# A nanobody against a helical patch of a plant cytochrome P450

An arginine stands out on one face of this cytochrome P450 from a flowering plant. Its positive charge sits near a tyrosine and a proline, next to a helix lined with small side chains such as threonine, serine and alanine. This was the site for a 114-residue nanobody, numbered here sequentially along its chain, as is the target. Every structure and binding change below was predicted by computer, not observed.

The target: MIFRGTDTTALLTEWVMAELVLNPEAQRRLQTELDSAAATIGTCALADSYVARLPYLQAVVKETLRLHPPGPLLSWARLSTSDVHLSNGMVVPAHTTAMVNMWAITHDPTVWSDPLVFKPDRFLEADVDVRGGDLRLAPFGAGRRVCPGKNLGLVTVARWVAELAYRFEWVAEPEHPVDLSEVLKLSCEMKHPLRAKAVPRN

The starting nanobody: QVQLVESGGGLVQAGGSLRLSCAASGSDISLYVMGWYRQAPGKQRELVAAIFPLGDTEYADSVKGRFTLSRDNAKNTVYLQMNSLKPEDTAVYYCNVYPGKQYWGQGTQVTVSS

Co-folded model of the target and the binder:
Amino acid sequence: MIFRGTDTTALLTEWVMAELVLNPEAQRRLQTELDSAAATIGTCALADSYVARLPYLQAVVKETLRLHPPGPLLSWARLSTSDVHLSNGMVVPAHTTAMVNMWAITHDPTVWSDPLVFKPDRFLEADVDVRGGDLRLAPFGAGRRVCPGKNLGLVTVARWVAELAYRFEWVAEPEHPVDLSEVLKLSCEMKHPLRAKAVPRN
Amino acid sequence: QVQLVESGGGLVQAGGSLRLSCAASGSDISLYVMGWYRQAPGKQRELVAAIFPLGDTEYADSVKGRFTLSRDNAKNTVYLQMNSLKPEDTAVYYCNVYPGKQYWGQGTQVTVSS
């Protein structure tokens, strides 16, 4: 039996590392933040209790969630057994499955400037709640359908990214450029697994 | 070039208070973890307190409840409020930041008399 309880966490970590390889200035900025924390309080700065306190690390993860939402078509809701009359005059028939296109919301140019560009800086001044409180970015759903493991998964991704970026500089292999192509299965995955060279930092 | 200038040290009686300042130039210190360290004669430099970019703080066990670290981003300055001072707090106090390499201030002497 294939265990799938950690697939979303591993997929998001892969997407983060792919974006950091493609954006070496963002990788260097992240590494400066990690080095500053480690120089001051030691390598315990990479522990679960500290990763939430590192704003650029958090911004990198949030921007990756915006660009590469793991569930780009969010969960659907079962409607009541009767028609629903919307305030705009439309009628949703009974037993309709409603879906949310999260990719369209997270790439909407009326909400996000340069929506296809990886820009972690957009999350440095605002604490956007990715857990369902802010509908501009709700990669785990919102309301009654929000994913119950979201907080643990986010902390785990941040810690893995912090450890990977602190210990290594990640560069593209010359003959295997990073490919951000997607394939939708149960989650939105990289079509081709990330290949990158890990250069020890020192 | 980053420069750090500590001030506010001095001589104080046990149970007294001092407020140290670390004014920074050449880097926006709000982007980094900032630390206050101290070094007593014949001892290694030790971390006293740290402030994270989002403003939360950590303290050495020996100073918890007595010292408070804060930051004024408009002045690019961190402050260490030291209350209920003890003779064992006597040391040179240094601030530190690592915006790509390590920078130290010149230090400020704190002397706590019994």
């Amino acid at each position: 039996m294939i265990f799938r309880g950690t697939d979303t966490t591993a997929l998001l970590t892969e997407w983060v590392m792919a974006e950091l390889v493609l954006n070496p200035e963002a990788q260097r900025r992240l590494q400066t933040e990690l080095d500053s924390a480690a120089a001051t309080i030691g390598t315990c700065a990479l522990a679960d209790s500290y990763v939430a306190r590192l704003p650029y690390l958090q911004a990198v993860v949030k921007e990756t969630l915006r660009l590469h939402p793991p569930g780009p078509l969010l969960s659907w809701a079962r409607l009541s057994t009767s028609d629903v009359h919307l305030s705009n005059g439309m009628v949703v028939p009974a037993h309709t499955t409603a879906m949310v296109n999260m990719w369209a919301i997270t790439h909407d140019p009326t909400v996000w400037s340069d929506p296809l560009v990886f820009k972690p800086d957009r999350f440095l001044e605002a604490d956007v709640d990715v857990r369902g409180g802010d509908l501009r970015l709700a990669p785990f759903g919102a309301g009654r359908r929000v994913c119950p493991g979201k907080n643990l998964g986010l902390v785990t991704v941040a810690r893995w990214v912090a450890e990977l970026a602190y210990r290594f500089e990640w560069v593209a292999e010359p003959e295997h450029p990073v490919d951000l192509s997607e394939v939708l299965k149960l989650s939105c995955e990289m079509k081709h697994p990330l290949r990158a060279k890990a250069v020890p930092r020192n | 070039q980053v420069q750090l200038v500590e001030s506010g040290g001095g001589l104080v009686q046990a149970g007294g208070s001092l407020r140290l300042s670390c004014a920074a130039s050449g880097s926006d210190i709000s982007l980094y973890v900032m630390g206050w360290y101290r070094q007593a004669p014949g001892k290694q430099r030790e971390l006293v307190a740290a402030i994270f970019p989002l403003g939360d703080t950590e303290y050495a066990d020996s100073v918890k409840g007595r010292f408070t670290l804060s930051r004024d981003n408009a002045k690019n300055t961190v402050y260490l409020q030291m209350n209920s001072l003890k003779p064992e707090d006597t040391a040179v106090y240094y601030c530190n930041v690592y915006p790509g390499k390590q920078y130290w201030g010149q230090g400020t002497q704190v002397t706590v008399s019994s």

The nanobody's CDR2 loop lay over the target's Y50, R53, L54 and P55, while CDR1, CDR3 and part of the framework met the helical stretch from the target's R29 to I41. Each mutant was built on the best design so far, the baseline. Mutations always refer to the nanobody.

## The helix at T32 and S36

The first mutant was L31->P + Y32->R + Y98->H. In CDR1, L31 had only grazed the target's R29, and Y32 had rested on the target's T32 and S36. In CDR3, Y98 had lain against the target's D35, S36 and A39. The mutant was predicted to outperform the starting design, and it became the baseline.

P31 settled against the target's R29 and T32, R32 kept the tyrosine's partners, and H98 made no consistent contact. CDR2 also shifted: A50 met the target's I41, T57 made a backbone hydrogen bond to the target's R53, and E58 hydrogen-bonded to the target's Y50. Meanwhile L47 lost its packing with the target's T40, as did the binder's L54 and D56 with R53. Proline may have stiffened CDR1 in a useful shape, but no one mutation can take the credit.

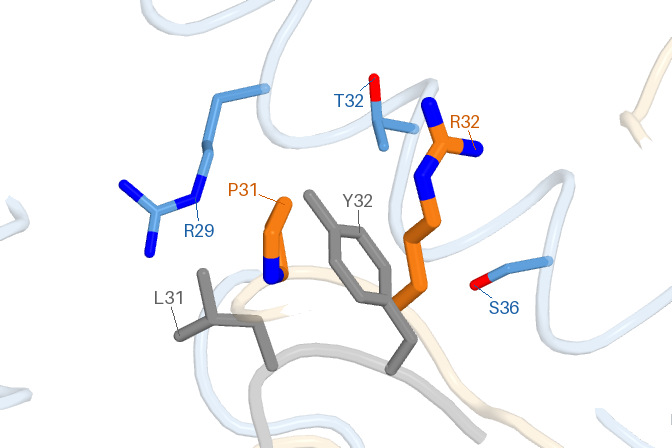
Y32->R and L31->P beside the target's R29, T32 and S36, with old side chains in gray, new ones in orange and target residues in blue. Dashes in these pictures mark polar contacts in a single prediction; a bond that most other predictions lack is treated as absent in the text.

## The tyrosine and the arginine

Next came R32->K + E58->D. R32 had touched the target's T32 and S36. E58 had leaned on and hydrogen-bonded to the target's Y50, and formed a salt bridge with the target's R53. Modelled in complex with the target, this variant was seemingly a stronger binder, and both mutations were carried into the baseline.

K32 kept the same partners. The shorter D58 retained only the hydrogen bond to Y50, leaving the binder's D56 to pair with R53. One acid may have been enough for that arginine, though the contacts do not explain the gain.

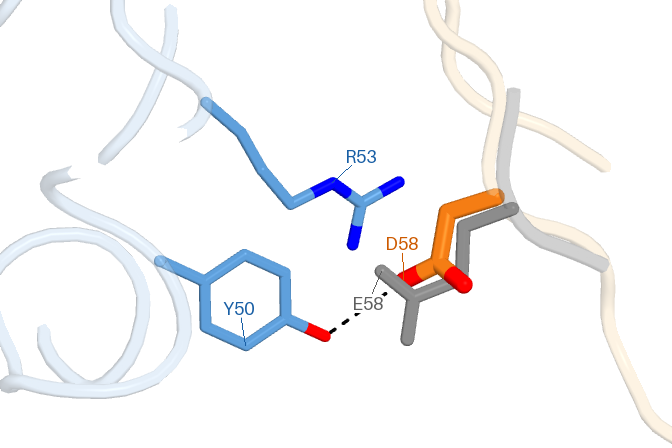
E58->D beside the target's Y50 and R53.

## Around T40 and P55

G35->Q + L54->I + K101->H touched all three CDRs. G35 had skimmed the target's T40, the binder's L54 had rested on the target's P55, and K101 had just reached the target's N202. Under these mutations, the interface was predicted to become far weaker, and the baseline stayed.

The mutant could not be placed reliably on the target, so there were no new contacts to read. A slight contact does not imply spare room: glycine may have fitted near T40 precisely because it has no side chain.

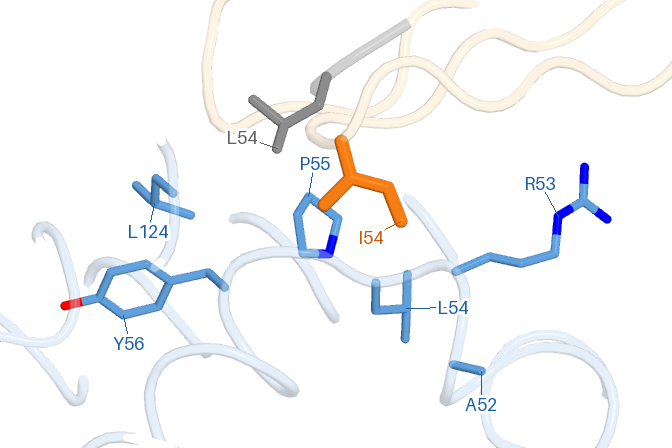
L54->I, laid onto the baseline's pose, near the target's R53, L54, P55 and L124.

In V33->F + L54->E + V97->H, the best-connected residue replaced was V33, which had nestled among the target's S36, A37 and T40 and made a backbone hydrogen bond to S36. The binder's L54 had covered the target's P55, and V97 had brushed the target's S36, A39 and T40. The mutant was predicted to fall far short of the baseline.

No credible complex emerged. Phenylalanine may have been too large for valine's seat on the helix, and a charged glutamate is a poor partner for a nonpolar proline ring.

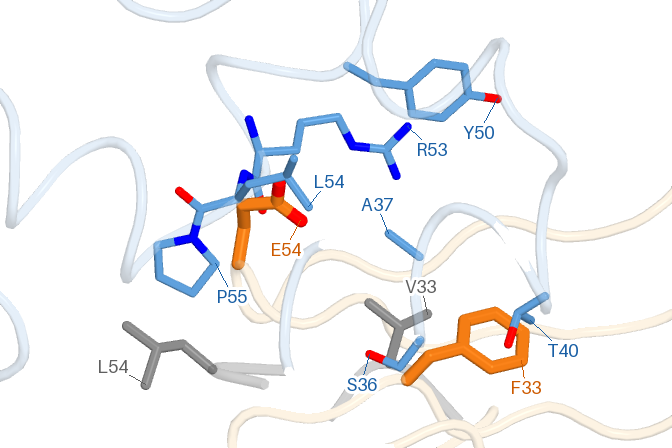
V33->F and L54->E, laid onto the baseline's pose, with the target's S36, A37, T40, R53 and P55.

## CDR1 along the helix

K32->L + V33->S changed two neighbours. K32 had lain across the target's T32 and S36, and V33 against the target's S36, A37 and T40. In the model, this variant looked a much weaker binder and was dropped.

L32 reached only S36. S33 made backbone hydrogen bonds to S36 and T40, but its packing shrank to T40 alone. The binder's P31, A50 and F52 lost hold of the target's T32, I41 and L54, respectively. There were gains too: the binder's Y37 hydrogen-bonded to the backbone of the target's A39, D56 leaned on the target's R53, and H98 met the target's D35. The extra hydrogen bonds apparently could not make up for the lost nonpolar fit.

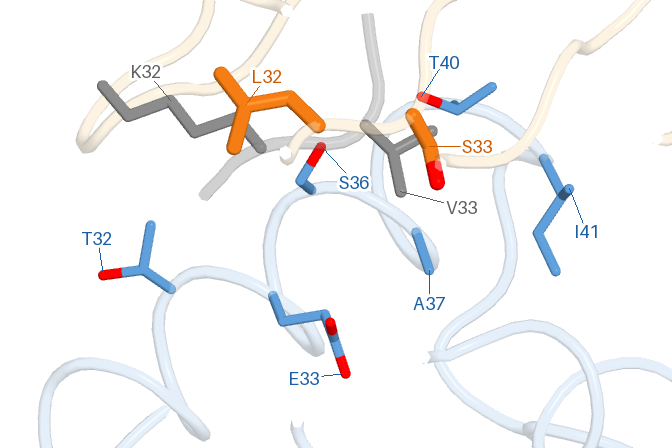
V33->S and K32->L along the target's T32, S36, A37 and T40.

K32->F + D56->L put hydrophobic residues in place of the lysine on the target's T32 and S36 and the aspartate paired with the target's R53. With this pair, the interface was expected to weaken sharply, so the baseline stood.

F32 kept lysine's partners, and L56 lay against the target's Y50 and R53, but the salt bridge was gone. The binder's L54 gained contact with R53, and H98 gained packing and a backbone hydrogen bond with the target's S36. The binder's P31, V33 and A50 lost packing with the target's T32, S36 and I41, respectively. Leaving the arginine without its countercharge was a plausible cost, though F32 may have contributed.

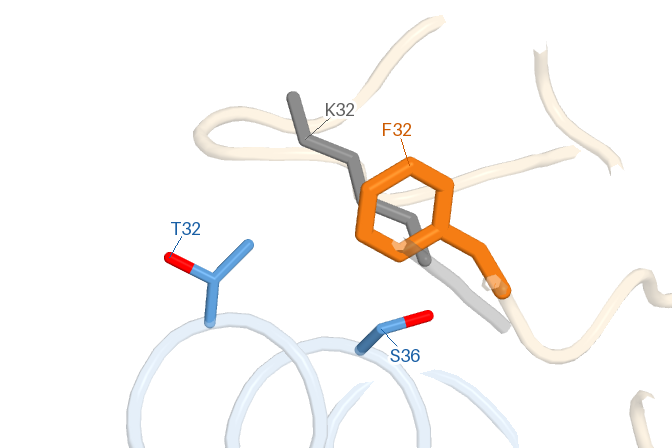
K32->F beside the target's T32 and S36.

## CDR2 from I41 to P55

A50->W + L54->W introduced two tryptophans. The binder's A50 had touched the target's I41, and its L54 the target's P55. The prediction put this mutant far behind the baseline.

It had no dependable binding position. Both sites were nonpolar, so size seems the likelier problem, especially where a large double ring replaced a single methyl group.

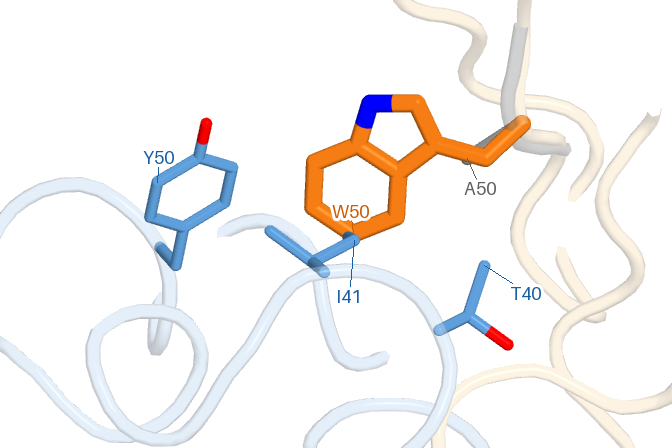
A50->W, laid onto the baseline's pose, by the target's T40, I41 and Y50.

The next set was K32->N + D58->N + P99->L. K32 had rested on the target's T32 and S36, D58 had hydrogen-bonded to the target's Y50, and P99 had sat against the target's A39. Modelled with the target, the variant appeared to bind far more weakly and was set aside.

Its placement was too uncertain to show contacts. Asparagine can still hydrogen-bond, but these swaps removed two charges, and losing the proline may have loosened CDR3.

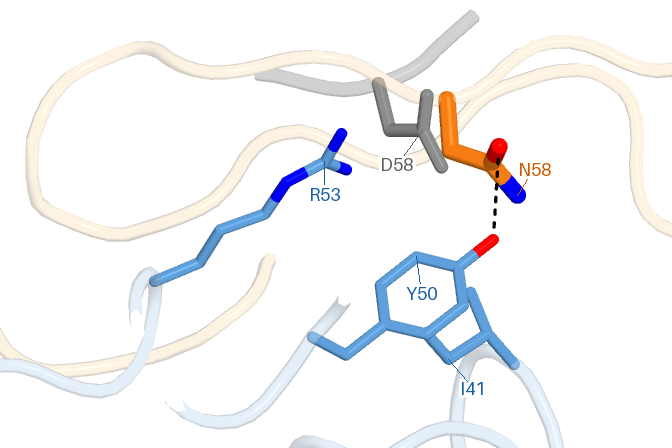
D58->N near the target's I41, Y50 and R53.

L54->Y + D58->N replaced the leucine on the target's P55 and, again, the aspartate bonded to the target's Y50. The computed interface became much weaker, and neither mutation was kept.

Again no reliable complex formed. Aspartate's charge may make it a better acceptor for the tyrosine hydroxyl than asparagine, but D58->N was never tried alone, and the bulkier residue at binder position 54 could also have been responsible.

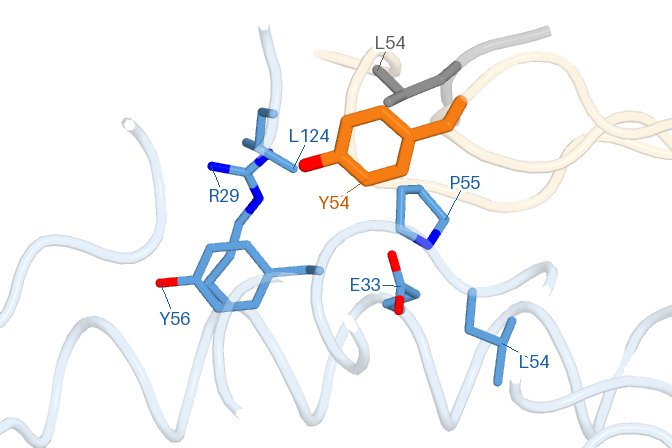
L54->Y, laid onto the baseline's pose, among the target's R29, E33, L54, P55 and L124.

## Between T40 and R53

G35->H + T57->I altered the glycine at the edge of the target's T40 and the threonine with a backbone hydrogen bond to the target's R53. This mutant was predicted to underperform the baseline by a wide margin.

The model found no convincing way to dock it. Isoleucine can make the same backbone bonds as threonine, which directs some suspicion toward crowding by the histidine.

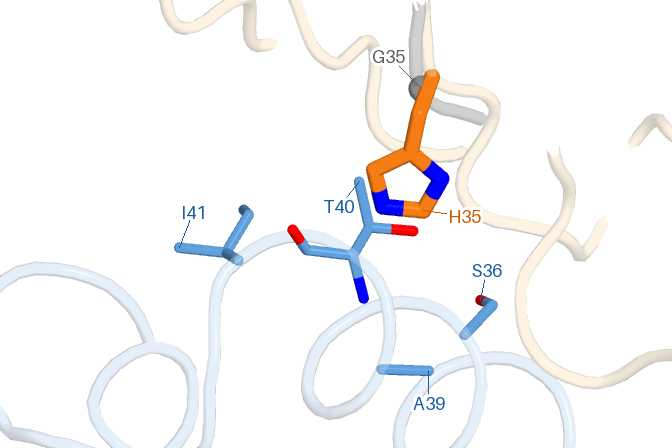
G35->H, laid onto the baseline's pose, facing the target's S36, A39, T40 and I41.

G35->K + D56->I + D58->S changed that glycine along with both CDR2 aspartates, the partners of the target's R53 and Y50. The modelled variant seemed a far poorer binder and was discarded.

Its position on the target was unresolved. Stripping both acids from around an arginine probably hurt, and lysine, like glutamine and histidine before it, may not have fitted at binder position 35.

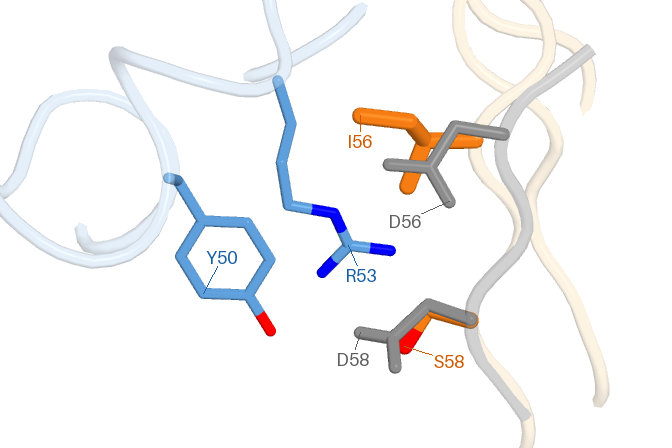
D58->S and D56->I, laid onto the baseline's pose, beside the target's Y50 and R53.

## The rim at T32 and P55

In P31->Y + L54->G, the proline had been touching the target's T32, and the leucine the target's P55. Under this pair, the predicted interface weakened greatly, leaving the baseline in place.

No trustworthy structure of the complex resulted. Glycine has no side chain to cover P55, and both swaps give the backbone more freedom, which may have unsettled the loops.

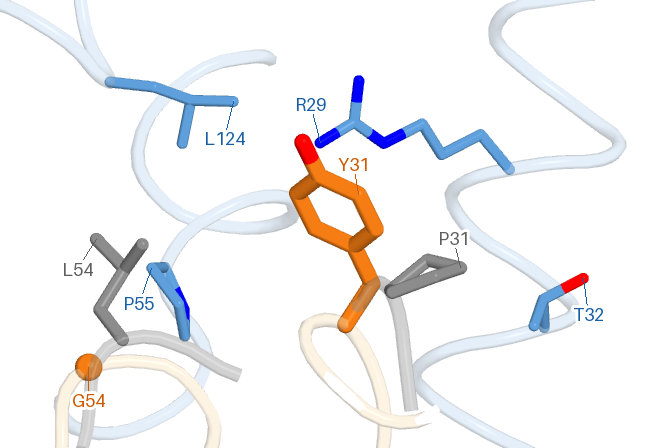
P31->Y and L54->G with the target's R29, T32, P55 and L124.

## The centre of the interface

V33->P + F52->L + D56->H involved V33 on the target's helix, D56 in its salt bridge, and F52, whose ring had lain among the target's I41, Y50, R53 and L54. The mutant was computed to do far worse than the baseline.

It could not be docked with confidence. Proline lacks a backbone NH and may have disturbed the hydrogen bond to the target's S36, leucine offers less surface than phenylalanine, and histidine cannot supply a negative charge.

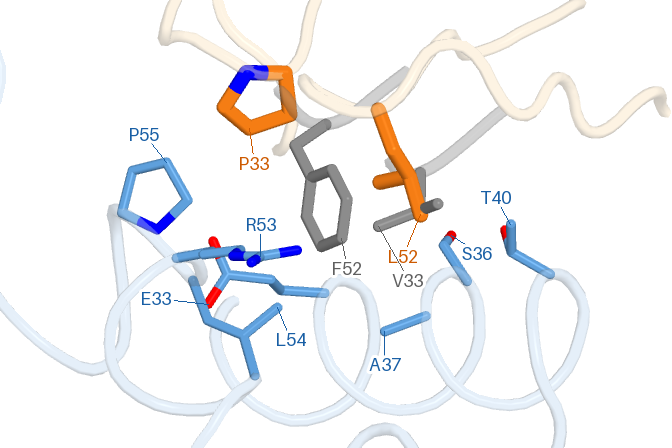
F52->L and V33->P near the target's S36, A37, T40, R53 and L54.

M34->V + F52->I paired a methionine that had only glanced off the target's T40 with that same central phenylalanine. In complex, this variant was predicted to be a much weaker binder and was not kept.

The binding position was again uncertain. Isoleucine probably could not span the patch as the ring had, although position 34 usually points into a nanobody's core and could have mattered through the fold.

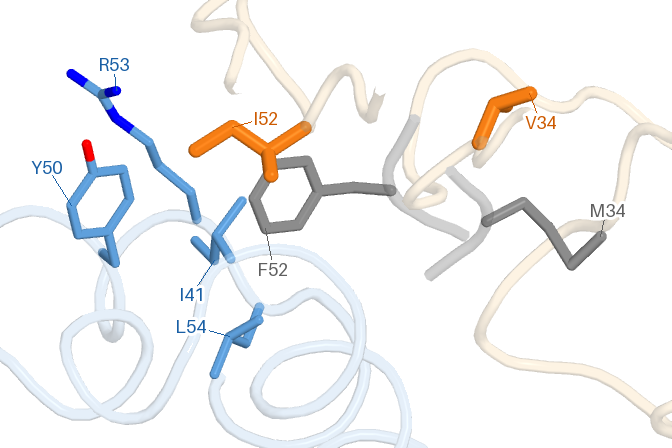
F52->I and M34->V, shown with the target's I41, Y50, R53 and L54.

V33->I + D56->R + P99->A changed the valine on the target's S36, A37 and T40, the aspartate facing the target's R53, and the proline on the target's A39. The interface was expected to become far weaker, and the baseline held.

With no reliable placement, the cause could only be inferred. An arginine facing another arginine would turn attraction into repulsion, so the mild valine-to-isoleucine swap cannot be judged from this mutant.

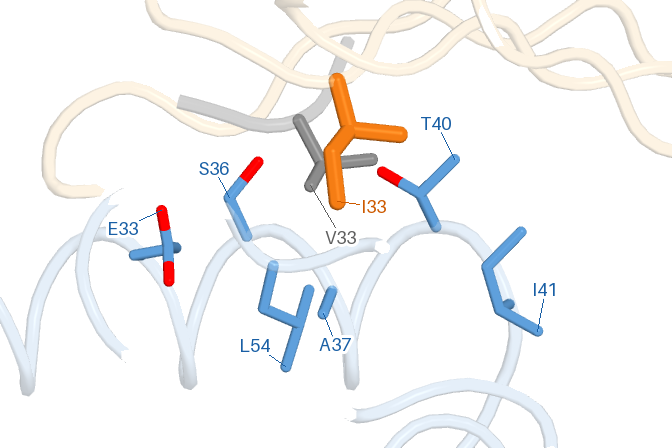
V33->I among the target's S36, A37, T40 and I41.

F52->V + D56->N replaced two residues that met the target's R53, one with its ring and the other with its charge. This mutant was predicted to trail the baseline by a long way.

It, too, lacked a credible docked structure. Valine would cover much less of the patch, and asparagine keeps aspartate's shape but cannot form a salt bridge.

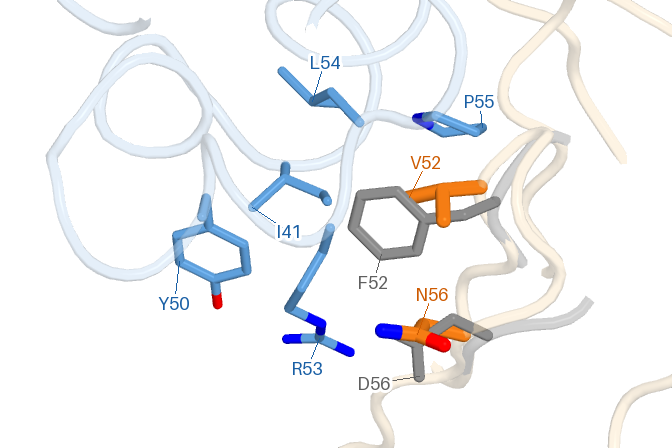
F52->V and D56->N, laid onto the baseline's pose, by the target's I41, Y50, R53, L54 and P55.

## What this target wants

The best design was the second mutant, which differed from the start by L31->P + Y32->K + E58->D + Y98->H. It was predicted to bind far better than the starting nanobody, with moderate confidence in the modelled interface.

Its sequence: QVQLVESGGGLVQAGGSLRLSCAASGSDISPKVMGWYRQAPGKQRELVAAIFPLGDTDYADSVKGRFTLSRDNAKNTVYLQMNSLKPEDTAVYYCNVHPGKQYWGQGTQVTVSS

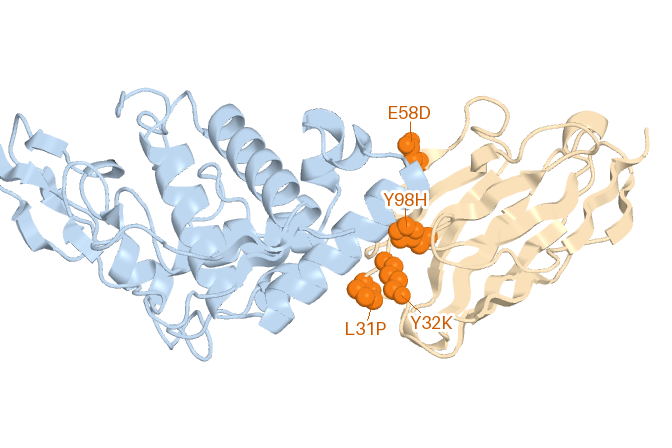
The final complex, with the target in pale blue, the binder in pale orange and the side chains that differ from the start as orange spheres.

Because mutations always came in groups, the preferences at single positions remain inferences. In CDR2, the predictions favored an aromatic F52 over the target's I41, Y50, R53 and L54, with a small A50 against I41 and the binder's P53 and L54 covering the target's P55. They also favored an acid at binder position 56 for the target's R53, backed by T57's backbone hydrogen bond, and a short acid at 58 for the target's Y50.

Along the helix, they favored a rigid P31 and a long, basic residue at 32 by the target's T32 and S36, a compact, nonpolar V33 on the target's S36, A37 and T40, and P99 beside H98 at the target's A39. The changes to avoid, by these predictions, were adding bulk at binder positions 35 or 50, shrinking F52, replacing the leucine at 54 or valine at 33, and removing the negative charge at 56 or 58.